A tyrosine, set in a loop just beyond a leucine-rich helix, was the landmark of this site on the target, a lysozyme inhibitor LprI N-terminal domain-containing protein from Legionellaceae.

The target sequence was: MLKKLLISVSLLLCSLSAYSMPEEEKAYLANQCHELSQKIDELSTNQTNSCSSLMQESARLVEHGGQFILKEYWFNARTNLHRSYRLLGDANQMNCKTASAILAARKGIDEILEQLYGLE

The starting design, a 93-residue minibinder, was: MIPEVQFLIRALERLRADLRRRIRMHKRNIRRGTAFIRADPGDPDAELNRRTLRSTKRSLREAKRRLRIAEFLLRIMRAVYRQLVAEEAAANS

The two are predicted to dock like this:
């Protein structure tokens, strides 16, 4: 009787365990945001004023997304990254230069978002 | 049997603390998300923002459910611990 109770509680304990994002994983994702932000900012220097503005705002949003990841402000992190993804889509719609690099940056944002959804 | 019960009590206490921390985190994110959506009703991403907020609310409900179960199991294990200690004391007197 008591042995069966302890086994049952142990199994329930395992199933109830809450996931916590390890500090190393938060730091890794925030660094990926920082590196991606720097890449987008570099691409913005060879653009018209309109394209440069969009891409600079996108870089800012990615950087802030990383900062929000470190604070575990998941809503703010996701919304900043989604907005950045949309602005880079707008940049491609405007025929900004370096379209393939802009698409690669969008893929990078999407990969970070996938990792955030898997960690919640 | 006493060491095993003590181990489970400590593990349940750690789980309870973690679930309380996650509940605080989700509540904070819901407050920030609600304010964010209200501040920009014309946001092109408004539907995505609402979906994100709904997902966070579901996570909060799940964390609260797990906390209630963890608190129940903790009460049971503490009662078992007290009984085992009393039985050991009676056997040694």
């Amino acid at each position: 009787m008591l042995k069966k109770l302890l086994i049952s509680v142990s199994l329930l304990l395992c199933s109830l365990s809450a996931y916590s994002m390890p500090e190393e994983e938060k730091a890794y994702l925030a660094n990926q945001c920082h590196e991606l932000s720097q890449k987008i900012d570099e691409l913005s220097t060879n653009q018209t004023n309109s394209c440069s503005s969009l891409m600079q705002e996108s870089a800012r949003l990615v950087e802030h997304g990383g900062q929000f990841i470190l604070k575990e402000y998941w809503f703010n992190a996701r919304t900043n990254l989604h907005r950045s993804y949309r602005l880079l889509g707008d940049a491609n719609q405007m025929n900004c230069k370096t379209a393939s690099a802009i698409l690669a940056a969008r893929k990078g944002i999407d990969e970070i978002l996938e990792q955030l959804y898997g960690l919640e | 049997m006493i060491p095993e019960v003590q181990f489970l009590i400590r593990a349940l206490e750690r789980l309870r603390a973690d679930l309380r921390r996650r509940i605080r985190m989700h509540k904070r994110n819901i407050r920030r998300g609600t304010a964010f959506i209200r501040a920009d009703p014309g946001d092109p991403d408004a539907e995505l923002n609402r979906r994100t907020l709904r997902s966070t609310k579901r996570s909060l409900r799940e964390a609260k459910r797990r906390l209630r179960i963890a608190e129940f199991l903790l009460r049971i294990m503490r009662a078992v611990y007290r009984q085992l200690v009393a039985e050991e004391a009676a056997a040694n007197s």

All structures and binding effects here were computed, and only experiments could confirm them.

In the starting model, hydrophobic residues on the binder's two helices lay along the target's leucine-rich helix, from L2 to L16, which led to the landmark Y19. The binder's other end rested on a second patch, between target E72 and R86. Each variant was made from, and compared with, the best design so far, called the parent sequence.

The first variant swapped T to V at position 56 and R to P at position 66, both in the binder's second helix. T56 had grazed target R78, and R66 had rested on target L16. Swapped into the parent sequence, the pair was predicted to boost binding, and both were kept. V56 brushed target W74 and F75, while P66 lay against target L16 and Y19. Extra nonpolar contact may have outweighed proline's usual cost in a helix, though neither swap could be credited alone.

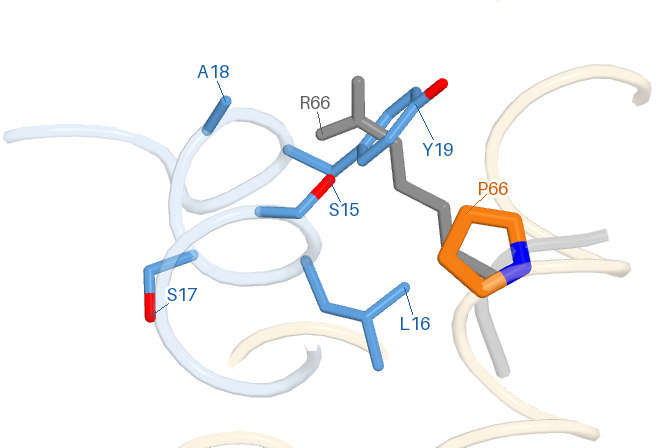
R to P at position 66, with the old side chain gray, the new one orange and target S15 to Y19 blue. The close-ups each come from a single predicted structure, whose polar contacts are dashed; the description keeps to bonds found in a majority of the models.

Next came N to L at position 29, in the first helix, with T to Y at position 52, in the second. N29 had hydrogen-bonded to the backbone of target E72 and W74, and T52 had sat against target F75 and R78. These swaps seemed to leave predicted affinity far lower, and were dropped. No reliable bound arrangement emerged, so there were no new contacts to interpret.

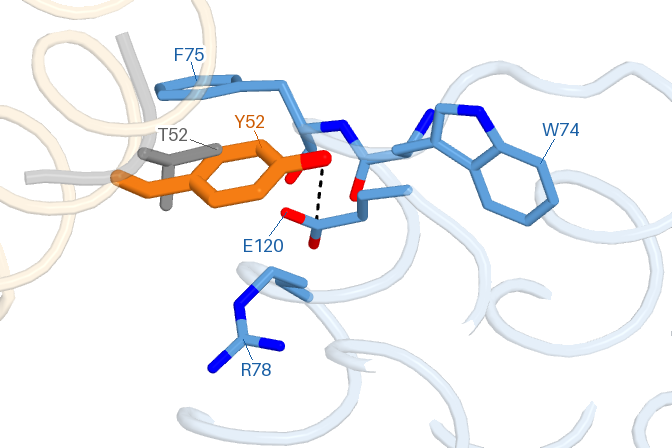
T to Y at position 52, with target W74, F75, R78 and E120.

Another variant paired N to L at position 29 with P to R at position 66, replacing the same hydrogen-bonding asparagine and the proline beside target L16 and Y19. After these swaps, the binder showed a large loss in computed affinity, and the parent sequence stood. Again the binder could not be placed with confidence, which cast suspicion on the shared swap.

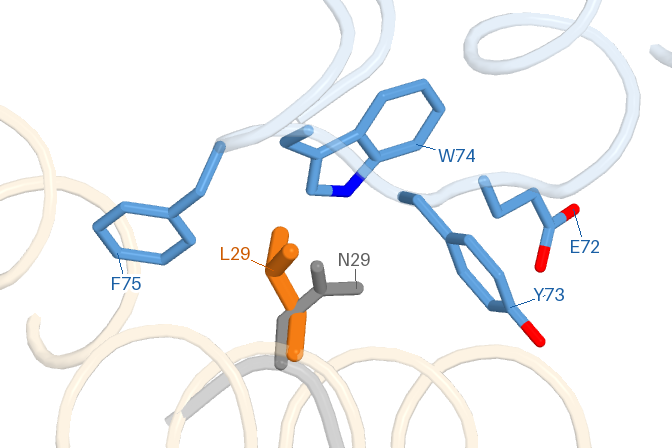
N to L at position 29, overlaid beside target E72 to F75.

N to L at position 29 was then made alone, removing the amide that bonded to target E72 and W74. Here is what it did: it sharply lowered predicted affinity, and was discarded. This swap sufficed to leave the complex without a dependable model. Leucine's side chain cannot form hydrogen bonds, and probably fitted poorly against polar backbone groups.

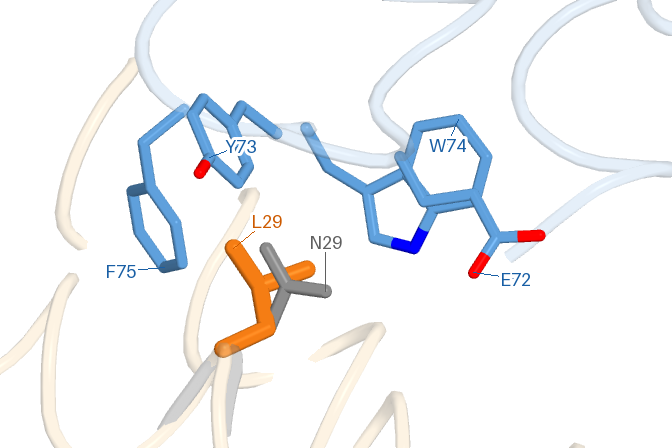
N to L at position 29, with target E72, Y73, W74 and F75.

The swap of F to K at position 36, late in the first helix, replaced a ring that had leaned on target F75 and T79. The computed verdict was improved binding, and K36 joined the parent sequence. The lysine only skimmed those residues, but binder D45 and L48 settled against target T79, and binder S55 gained a hydrogen bond to target E120. Other contacts were lost, so the source of the benefit was unclear.

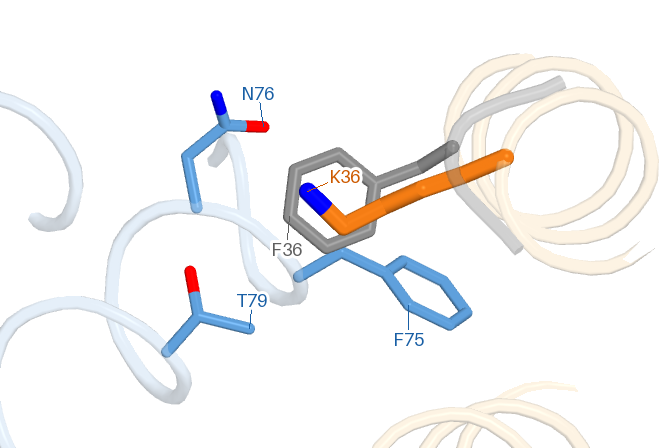
F to K at position 36, with target F75, N76 and T79.

T to Y at position 52 was next combined with P to R at position 66. T52 had been touching target F75 and R78, and P66 target Y19. Introduced together, the swaps boosted modelled binding, and both were carried forward. The binder shifted on the target: Y52 now lay against target E25 and Y28, while R66 hydrogen-bonded to the backbone of target L16 and A18. Binder M25 and N29 met target Q115, and binder R28, R32 and R58 formed salt bridges with target E114, E111 and E24, respectively. This acidic surface plausibly suited an arginine-rich binder, although neither swap was tested alone.

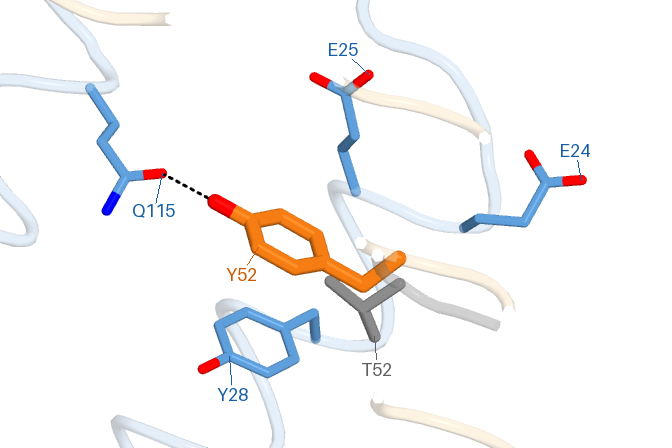
T to Y at position 52, overlaid beside target E24, E25, Y28 and Q115.

M to R at position 25 changed the first-helix residue resting on target Q115. It appeared to leave predicted affinity much lower, so methionine stayed. R25 hydrogen-bonded to the backbone of target E120, and the binder moved back toward target H82 and R86, giving up contacts with E114, Q115 and Y117. A charged side chain may have fitted poorly where the neutral methionine had lain.

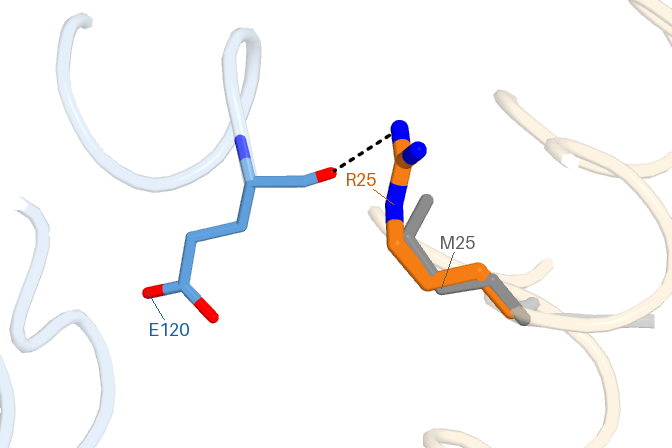
M to R at position 25, overlaid beside target E120.

R to E at position 66 reversed the charge of the residue bonded to the backbone of target L16 and A18. Afterward, the binder showed a steep loss in predicted affinity, and the swap was rejected. E66 lay against target L16 and Y19, but the binder shifted toward target E72 and Y73 and lost its salt bridge to E114. The carbonyl oxygens exposed at the end of the target helix may have disfavored a nearby negative charge.

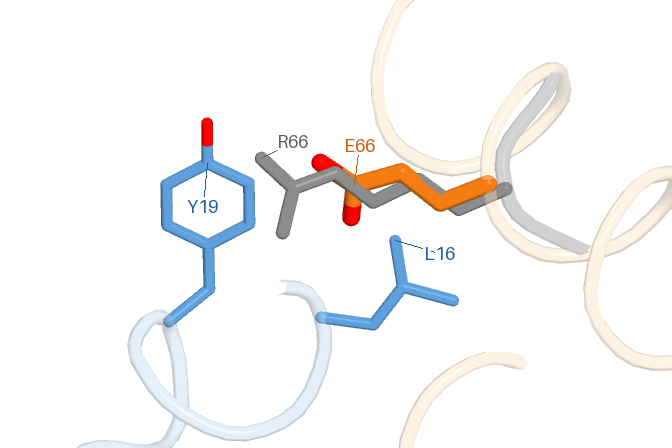
R to E at position 66, overlaid beside target L16 and Y19.

Two first-helix swaps followed, D to L at position 18 and N to S at position 29. D18 had grazed target Y117, and N29 had hydrogen-bonded to target Q115. Their effect was to keep computed affinity about unchanged, and neither was adopted. L18 made fuller contact with Y117, whereas S29 scarcely reached Q115. A gain may have offset a loss, or neither contact mattered much in this arrangement.

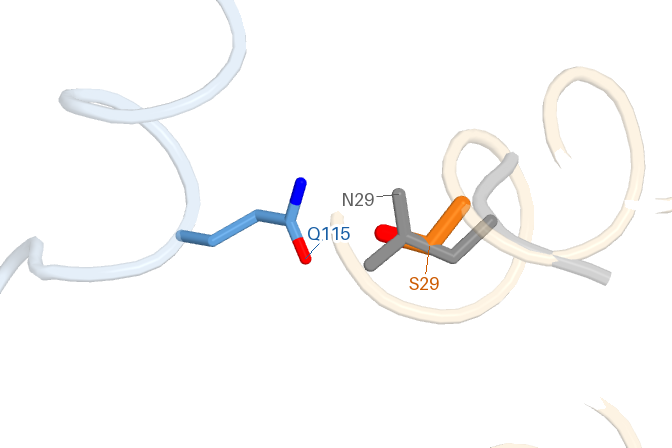
N to S at position 29, with target Q115.

L to I at position 84, late in the second helix, reshaped a side chain lying against target L2. For this variant, predicted affinity was similar to that of the parent sequence, which was retained. I84 only brushed L2, and binder M77 lost contact with target L5, suggesting that this edge of the interface had some slack.

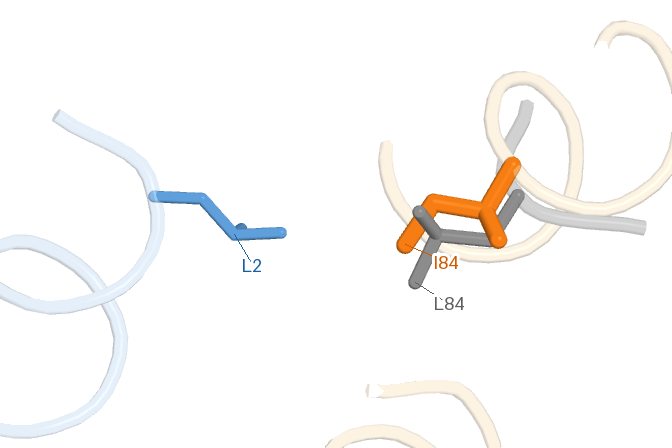
L to I at position 84, with target L2.

The next variant carried L to H at position 15 and R to N at position 58. L15, in the first helix, had nestled against target L13 and L16, while R58, in the second, had paired with target E24. The predicted verdict was greatly reduced binding, and both were dropped. No trustworthy placement of the binder was found. A polar ring among leucines, the loss of a salt bridge, or both could have been responsible.

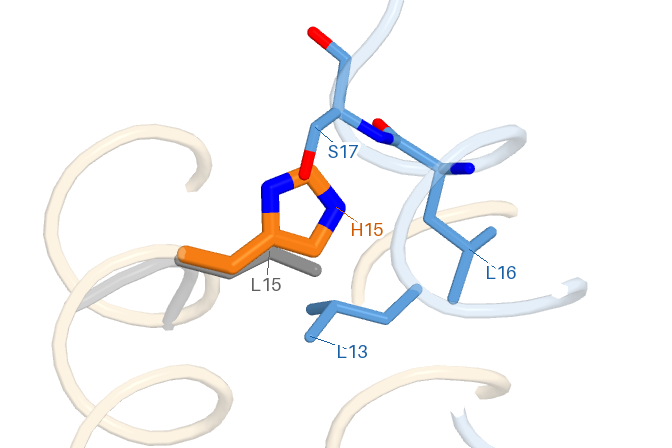
L to H at position 15, overlaid beside target L13, L16 and S17.

A to G at position 11, in the first helix, came with R to Y at position 66. A11 had touched target L13, and R66 had bonded to the backbone of target L16 and A18. Placed in the parent sequence, the pair did not appreciably alter modelled binding, and was not kept. G11 hardly reached L13, and Y66 stayed on L16 without the hydrogen bonds. Those bonds may have been dispensable, or new contacts from binder K36 to target Q32 and E35 compensated.

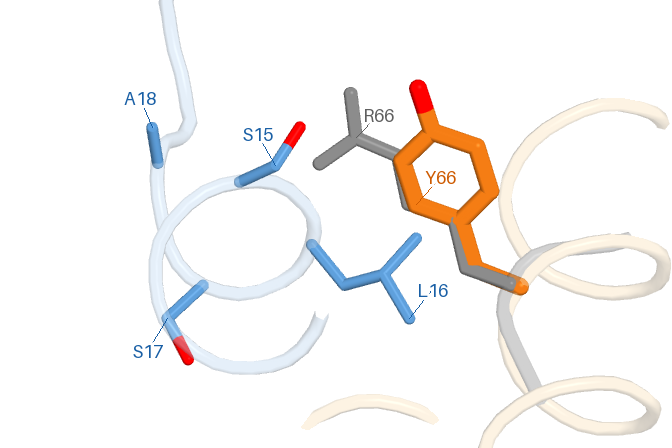
R to Y at position 66, with target S15 to A18.

H to L at position 26 was then joined with R to K at position 66. H26, in the first helix, had lightly touched target E25, while R66 had held the target backbone at L16 and A18. The swaps seemed to leave predicted affinity about where it was, so the parent sequence remained. L26 found no steady partner, and K66 kept the L16 contact and the bond to A18. Lysine, also long and positive, probably filled much of arginine's role.

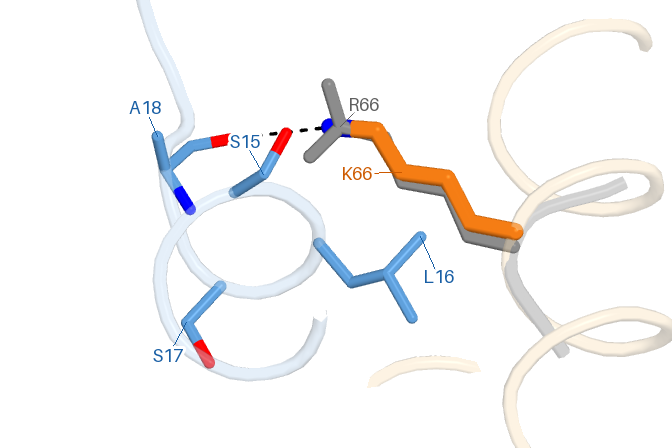
R to K at position 66, with target S15 to A18.

H to L at position 26 also appeared with R to L at position 50. H26 had just reached target E25, and R50, in the second helix, had no lasting target contact. With these swaps, the binder showed rough parity in computed affinity, and neither was taken forward. Neither leucine engaged the target steadily, which likely explained the indifference. The salt bridge from binder R32 to target E111 disappeared at no evident cost.

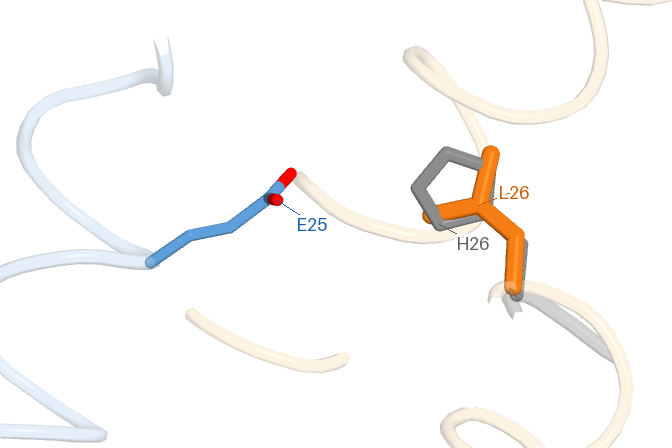
H to L at position 26, with target E25.

M to D at position 25 and V to L at position 56 replaced residues resting on target Q115 and E25, respectively. What they did was lower predicted affinity greatly, and they were discarded. The binder shifted, losing contacts with target E114, Q115 and Y117. D25 ended up near the like charge of target E72, and L56 against target F75. The result fitted the idea that position 25 disfavored charge, though the bulkier L56 could have contributed.

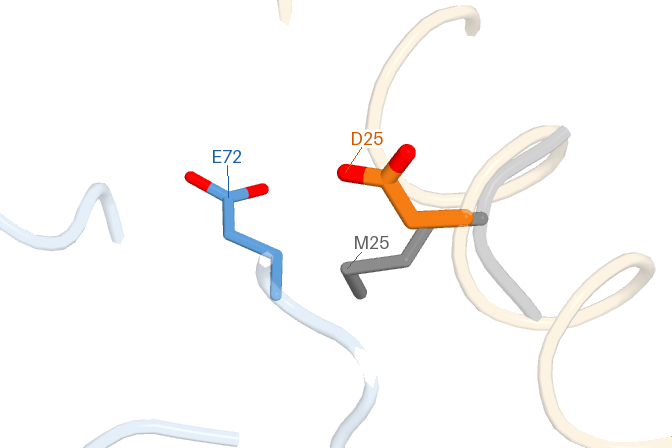
M to D at position 25, overlaid beside target E72.

R to S at position 66 shortened the side chain that had reached the backbone of target L16 and A18. This variant's predicted affinity was similar to that of the parent sequence, and arginine stayed. S66 made only glancing contact with L16, while binder K36 gained a salt bridge to target E35. Since serine was tolerated, glutamate had more likely suffered from its charge than from missing hydrogen bonds.

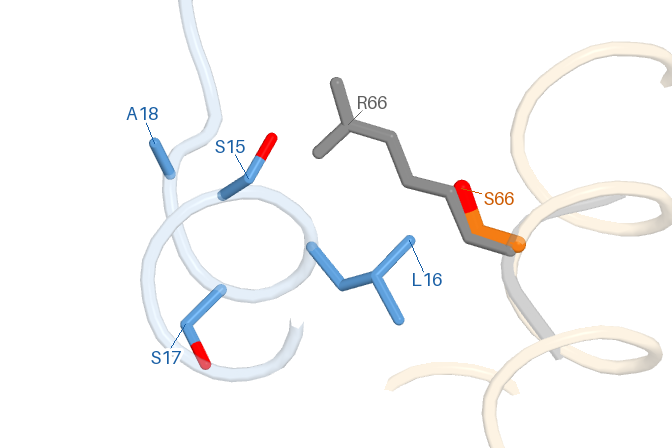
R to S at position 66, with target S15 to A18.

L to V at position 84 trimmed the residue lying on target L2. The computed verdict was essentially unchanged binding, and leucine was retained. Like isoleucine, valine only skimmed L2, and binder M77 again parted from target L5. Close packing here seemed to contribute little.

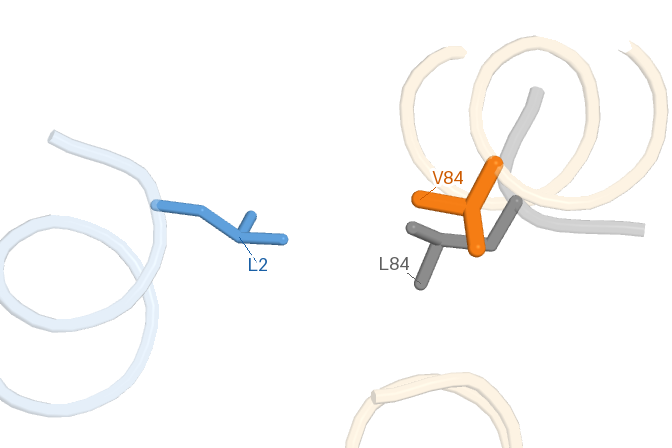
L to V at position 84, with target L2.

L to Q at position 48, early in the second helix, put an amide where leucine had sat against target A27, Y28 and N31. In the parent sequence, this swap made little difference to predicted binding, and it was not adopted. Q48 touched the same residues more loosely, so this partly polar patch apparently did not require a hydrophobic partner.

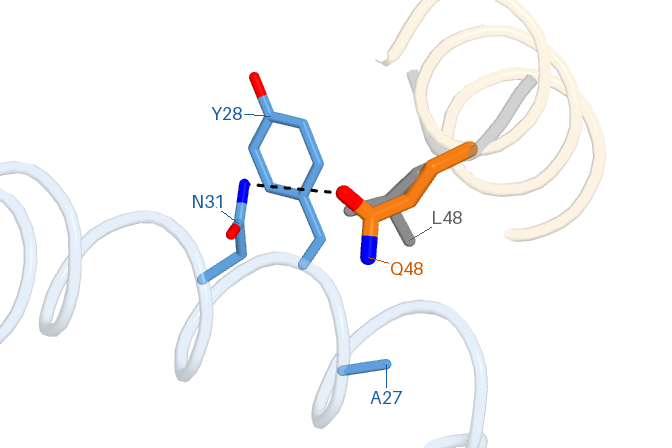
L to Q at position 48, with target A27, Y28 and N31.

The best design overall was the sixth variant, predicted to bind far better than the start, with a confidently modelled interface. It carried F to K at position 36, T to Y at position 52 and T to V at position 56, while position 66 had returned to arginine.

Its sequence was: MIPEVQFLIRALERLRADLRRRIRMHKRNIRRGTAKIRADPGDPDAELNRRYLRSVKRSLREAKRRLRIAEFLLRIMRAVYRQLVAEEAAANS

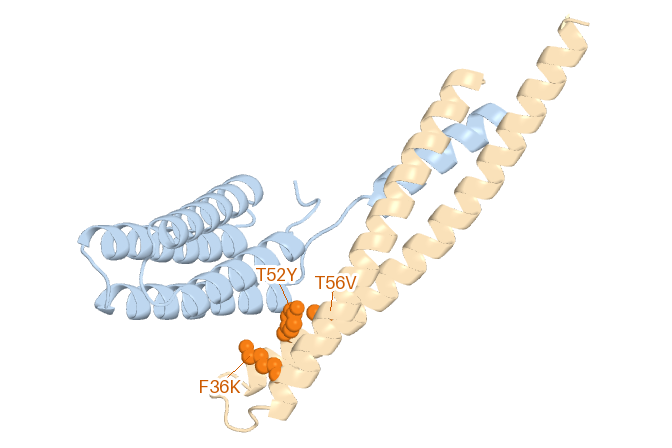
The whole final complex, with the target pale blue, the binder pale orange and side chains that differ from the start as orange spheres.

The predictions favored a binder that met two kinds of surface. Along the target's leucine-rich helix, they favored hydrophobic side chains, including binder L8, L12, L15, I69, L73 and M77, although of these only L15 was varied, and never alone. Against the target's acidic surface, the best model used an aromatic Y52 on target E25 and Y28, a compact V56 on target E25, a neutral M25 on target Q115, and arginines at binder positions 28 and 58 paired with target E114 and E24. Lysine was preferred to phenylalanine at position 36, a comparison made before the binder shifted.

Binder positions 26, 48, 50 and 84 tolerated the swaps tried, and position 66 accepted positive, aromatic or small polar side chains. Position 29 was best kept small and polar, though leucine was tested there only in the earlier arrangement. The predictions argued against a negative charge at position 66, against arginine and probably any charge at position 25, and against giving up the hydrophobic L15 and the R58 salt bridge together.